The target is an FCP1 homology domain-containing protein from the Burkholderia cepacia complex.

Target sequence: MQPKLLFLDFDGVLHPCTAGTFIYTGRLQAFLRQHPVLRVVLSTSWRNDHAWNDLMALFAPDMRERFVGSTPQLNESLPAVRELEIRAWLRINRCEHVEWAALDDDATLFSPGCQHLVQCETIRGLRPAQLEQLAAKLHLNS

Starting binder sequence: SPNNPELVKEMRKYFDNVESVTIDPKDGKAIYIKFIVSGETERFDSPEEAKLEAQKAYDEVIKALQ

Co-folded model of the target and the binder:
Amino acid sequence: MQPKLLFLDFDGVLHPCTAGTFIYTGRLQAFLRQHPVLRVVLSTSWRNDHAWNDLMALFAPDMRERFVGSTPQLNESLPAVRELEIRAWLRINRCEHVEWAALDDDATLFSPGCQHLVQCETIRGLRPAQLEQLAAKLHLNS
Amino acid sequence: SPNNPELVKEMRKYFDNVESVTIDPKDGKAIYIKFIVSGETERFDSPEEAKLEAQKAYDEVIKALQ
């Protein structure tokens, strides 16, 4: 079975705003355990200022192998920059035909109406509704 | 050809999801990279050309924004 990709933001997703608490990592990891086909690529700005091993320490040891990389950093002034960083990763890594979705709170970083975006509310972060949308977009539940 | 672990380490500097790298036995320079997520295997004329192709893919995304 071909893997599917989740592009993962942190702020406004794994914790409210920029809280740094990561209170929703357990919820994300439960979802990853439920869907072993998923691989995760980091799209968060945290990838720019933190070593890979420090970021992996946020996740359970058995889940770390599900994380397969991080998107390149493009010029922040570019329109839809997060989507462009994702698409660059897909092209470099020969994954343009792979099913993918992004978890992010900031729709301005994506093209208008981007079908790949599962948007979180910044002050609420990752809620069950976003996981349901993610499963639908990636065809994870038959 | 068997997997070359040193080339896997080298190619992982440019591609995030390298499963294996083998050297073409007839050429001795060309390599085959198998990617974990796509499952695809791609031939490059050399490790140097693979690095250039990764950079080119990045540059093409940037250029498409123009």

All structures and effects on binding described here were predicted by computer, and none was measured in the laboratory.

## Design 1: D16R/Y58A

In the starting binder, the first parent, loop residue D16 lay against target G69 and W89. It hydrogen-bonded to W89, to the S70 backbone and, through its own backbone, to N93. Binder Y58, in helix 2, rested on target P72 and L74.

D16R/Y58A was predicted to bind worse and was discarded. No reliable binding pose emerged, and either the charge reversal or the loss of the aromatic ring could have been responsible.

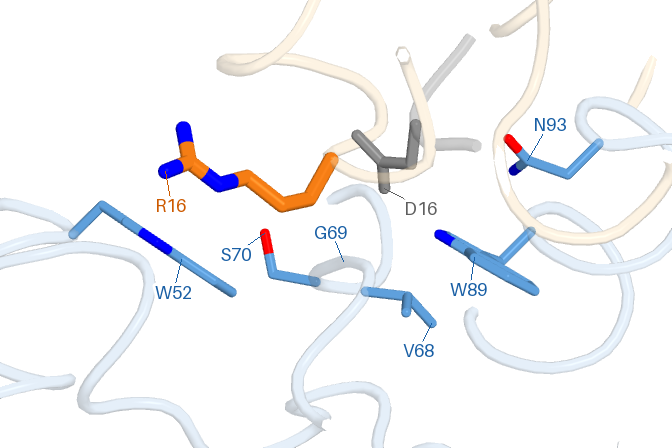
D16R near target W52, V68, G69, S70, W89 and N93, with the old side chain gray, the new one orange and target residues blue. These views use one predicted model apiece and draw its polar contacts as dashes; the description keeps to bonds found in a majority of the models.

## Design 2: A64E

Binder A64, in helix 2, had no consistent contact with the target. A64E scored above the parent and was kept. The glutamate formed a salt bridge with target R91, which already paired with binder E60. A longer, negatively charged side chain probably reached a positive charge that alanine could not use.

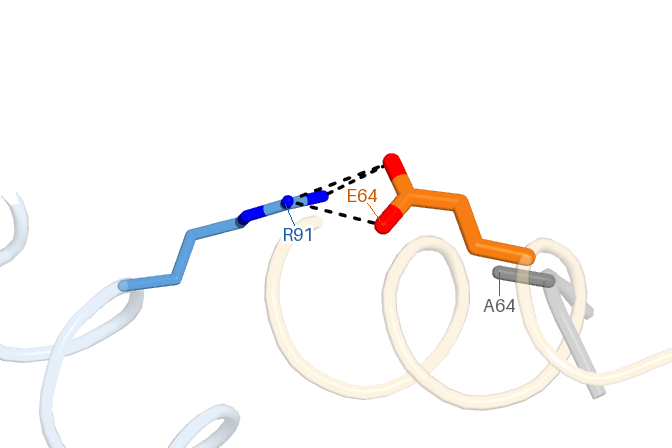
A64E beside target R91.

## Design 3: D16E

D16E lengthened the binder aspartate bonded to target S70, W89 and N93 by one methylene group. The mutation was computed to be unfavorable and was dropped. Glutamate kept the hydrogen bonds but no longer packed against W89, while binder N17 gained contacts with target N93. Since the charge was unchanged, the site appeared sensitive to length.

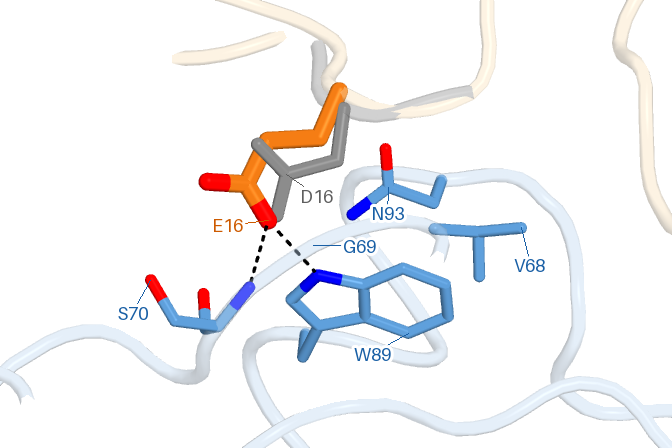
D16E with target V68, G69, S70, W89 and N93.

## Design 4: D16K

D16K put a flexible, positive side chain where the binder's aspartate had met target S70 and W89. This design was expected to be a much weaker binder, and the parent stood. It could not be placed on the target with confidence. Charged lysine cannot accept hydrogen bonds, so it presumably failed to replace the carboxylate.

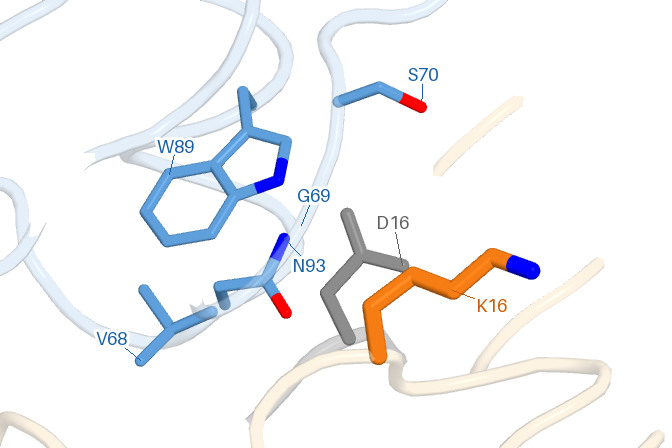
D16K with target V68, G69, S70, W89 and N93.

## Design 5: E42Q/L65Q

Binder E42, in strand 3, formed a salt bridge with target R94, and binder L65, in helix 2, touched target L84. E42Q/L65Q was predicted to bind better and became the parent.

Q42 hydrogen-bonded to R94 and lay against it, while Q65 still touched L84. Glutamine offers both an amide and a short hydrocarbon stretch, which may have suited both sites. The gain could not be assigned to either mutation alone.

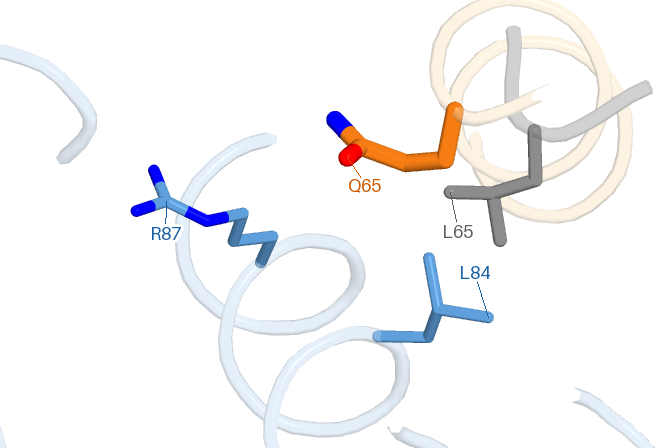
L65Q beside target L84 and R87.

## Design 6: D16G

D16G removed the binder side chain that bonded to target S70 and W89. The design scored far below the parent and was set aside. Glycine only grazed the site, and despite new contacts from binder F15 and N17, binder F35 and Q42 lost their packing on target R94, as did binder V37 on target V98. The aspartate therefore seemed to help position the wider interface.

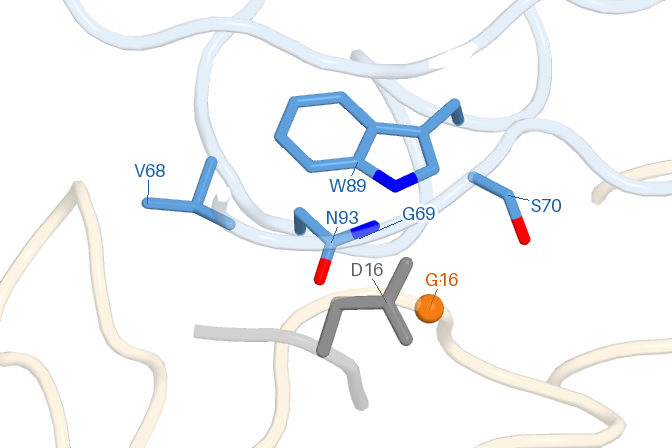
D16G with target V68, G69, S70, W89 and N93.

## Design 7: D16Y/E64Q

D16Y/E64Q replaced two binder carboxylates, one bonded to target S70 and W89 and the other paired with target R91. The combination was computed to be strongly unfavorable and was not kept. Its pose was uncertain, leaving both the bulky ring and the lost salt bridge as possible causes.

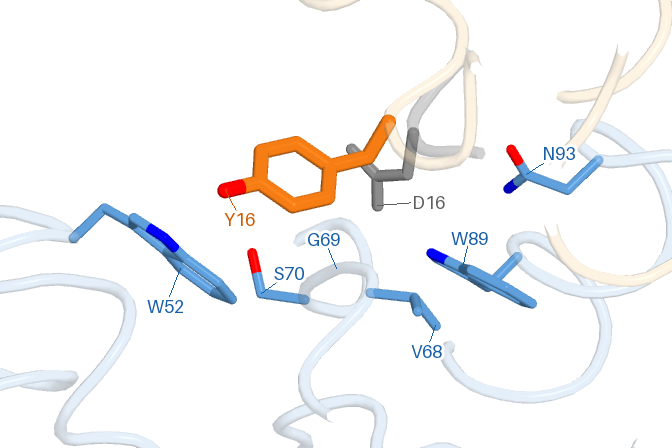
D16Y with target W52, V68, G69, S70, W89 and N93.

## Design 8: D16Y

Here D16Y alone altered the binder's contact with target G69, S70, W89 and N93. Binding was predicted to be far worse, so the parent remained. Again no dependable pose was found. Tyrosine was thus sufficient for a large predicted loss without E64Q, probably because its ring could not reproduce the compact bonding geometry of aspartate.

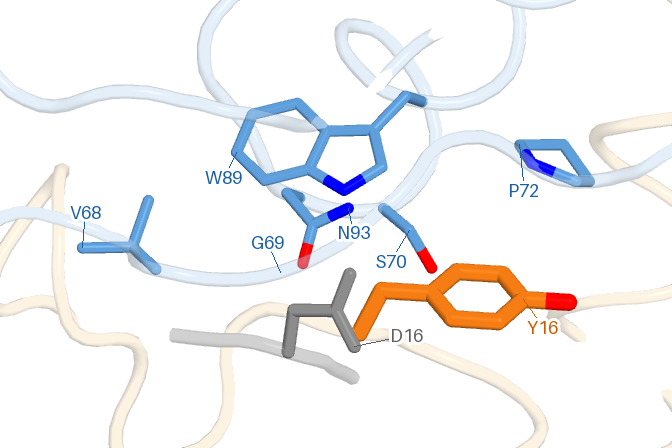
D16Y with target V68, G69, S70, P72, W89 and N93.

## Design 9: F35Q/E40H

Binder F35, in strand 2, lay against target R94, and binder E40, in strand 3, hydrogen-bonded to target H97. F35Q/E40H scored far below the parent and was discarded. The complex was too uncertain for new contacts to be read. Losing an aromatic surface beside arginine, or the acidic partner of histidine, may have been costly.

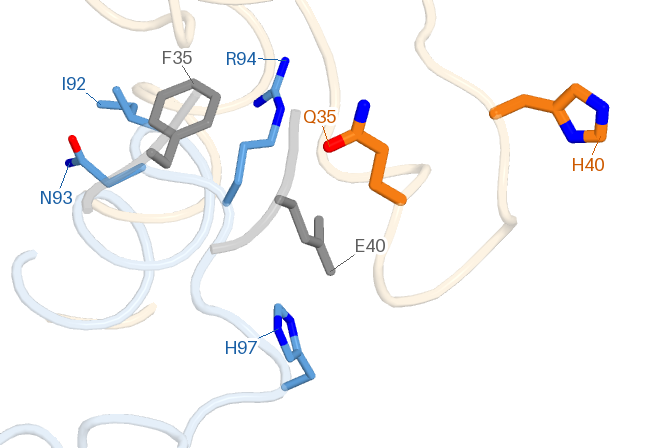
F35Q/E40H overlaid on the parent's pose, with target I92, N93, R94 and H97.

## Design 10: N17G/I36L

Both mutations fell in binder loops, where N17 touched target N93 and I36 had no lasting target contact. N17G/I36L was expected to be a stronger binder and was carried forward.

G17 merely brushed target V68 and L36 still lacked a steady partner, but binder D16 gained packing against V68. Glycine may have let the loop settle more closely, although an effect of leucine within the binder could not be excluded.

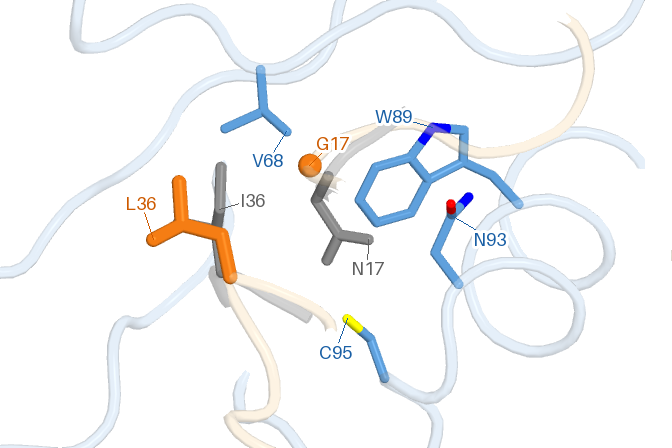
N17G/I36L with target V68, W89, N93 and C95.

## Design 11: V61D

Binder V61, in helix 2, sat against R87, A88 and R91 of a target helix. V61D was computed to be highly unfavorable and was dropped.

Aspartate still touched A88 and formed a salt bridge with R91, but binder E60 lost its own bridge to that arginine. Binder A57 and I62 also lost contact with target I92 and L74, respectively. The new ion pair probably could not repay the cost of putting charge into a closely packed position.

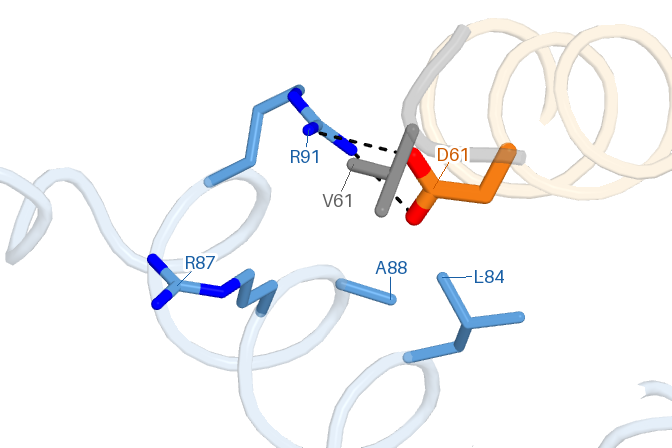
V61D facing target L84, R87, A88 and R91.

## Design 12: Y58E

In this parent, binder Y58 reached from helix 2 to target P72, L74, A88 and I92. Y58E was predicted to bind better and was retained. Glutamate kept only the contacts with P72 and L74, so the contacts did not explain the gain. The aromatic ring was evidently dispensable in this background.

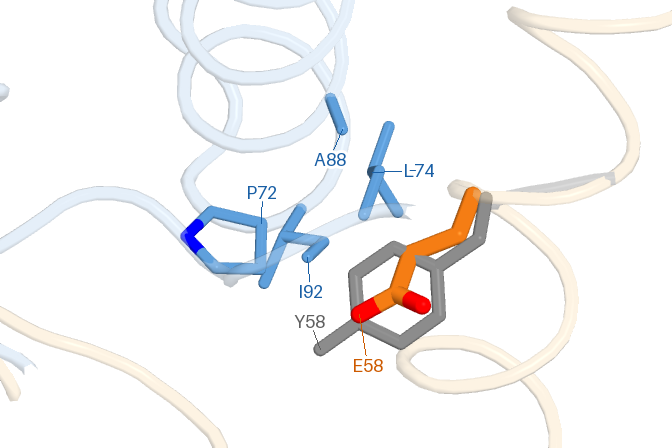
Y58E with target P72, L74, A88 and I92.

## Design 13: F35V/E64W

Binder F35 rested on target N93 and R94, while binder E64 paired with target R91. F35V/E64W was expected to be a far weaker binder and was not adopted. No convincing arrangement of the complex emerged. As in design 9, loss of F35 was a plausible cause, but so was the accompanying mutation, which here traded a salt bridge for a bulky ring.

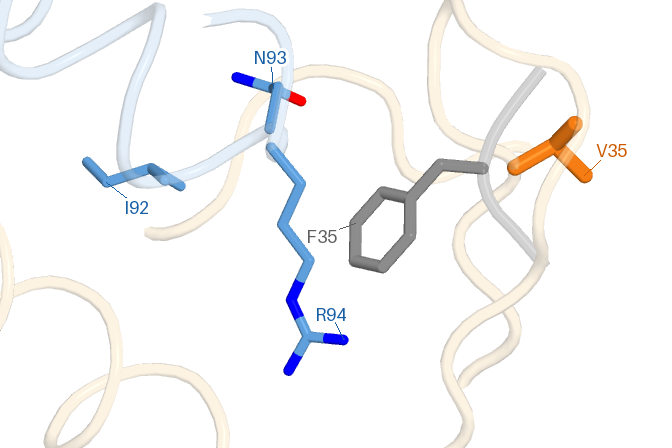
F35V with target I92, N93 and R94.

## Design 14: D16E/E64A

Binder D16 now packed against target V68, G69 and W89 in addition to its hydrogen bonds, and binder E64 bridged to target R91. D16E/E64A scored far below the parent, which was kept.

E16 preserved the hydrogen bonds but packed only against G69. A64 made no steady contact, and binder Q42 lost its packing on target R94. The drop exceeded that for D16E alone on an earlier parent, consistent with an added cost from removing the salt bridge.

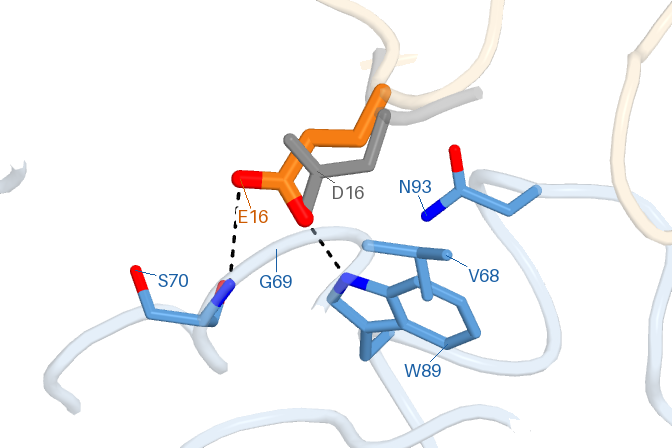
D16E with target V68, G69, S70, W89 and N93.

## Design 15: I62V

Binder I62, in helix 2, touched target loop residues L74 and L78. I62V left predicted binding about the same and was not carried forward. The shorter valine reached only L78, suggesting that this position's contact with L74 contributed little.

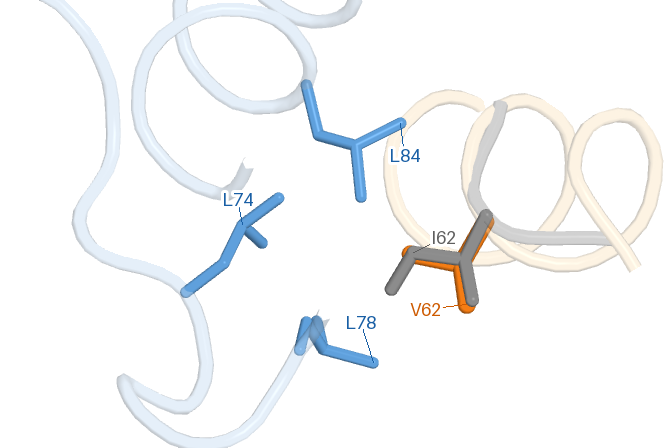
I62V near target L74, L78 and L84.

## Design 16: V37Q

Binder loop residue V37 nestled against target L5, V68 and C95. V37Q was computed to be roughly neutral, and the parent was unchanged. Glutamine lost L5 but kept V68 and C95, hydrogen-bonded to target R39, and bonded through its backbone to target Q2. The polar contacts may have offset the lost packing.

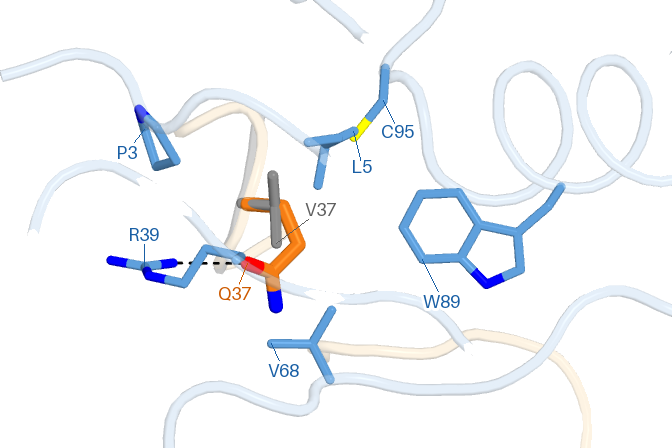
V37Q with target P3, L5, R39, V68, W89 and C95.

## The resulting binder

The best design overall was design 12, which carried N17G/I36L/E42Q/Y58E/A64E/L65Q. It was predicted to bind far better than the starting binder, with a confidently modelled interface.

Final sequence: SPNNPELVKEMRKYFDGVESVTIDPKDGKAIYIKFLVSGETQRFDSPEEAKLEAQKAEDEVIKEQQ

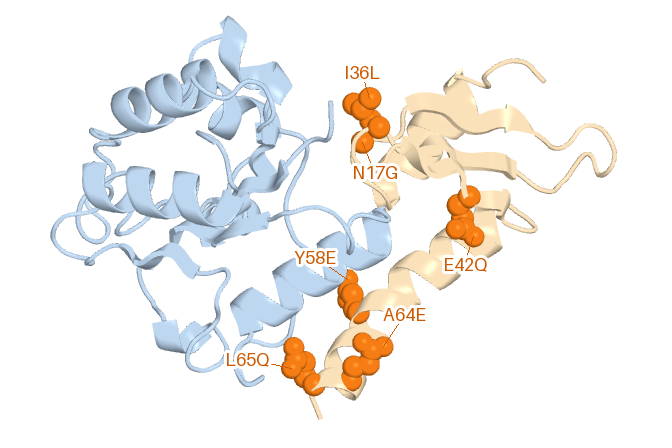
The final complex, with the target pale blue, the binder pale orange and side chains that differ from the start shown as orange spheres.

Against this target, the predictions most clearly favored aspartate at binder position 16, a short hydrogen-bond acceptor for target S70 and W89. Glutamate, lysine, glycine and tyrosine each scored lower, as did arginine in a double mutant. On helix 2, they favored a compact nonpolar residue at 61 against the target helix, flanked by glutamates at 60 and 64 that paired with target R91.

Target R94 was met by binder F35, S38, Q42 and E53. An aromatic residue at 35 appeared worth keeping, although it was never mutated alone. Binder position 58 did better with glutamate than tyrosine, while 37 tolerated glutamine and 62 tolerated valine. E42Q/L65Q and N17G/I36L were supported only as pairs. The changes to avoid, according to the predictions, were replacing D16, placing a carboxylate at 61 and giving up the salt bridge from E64.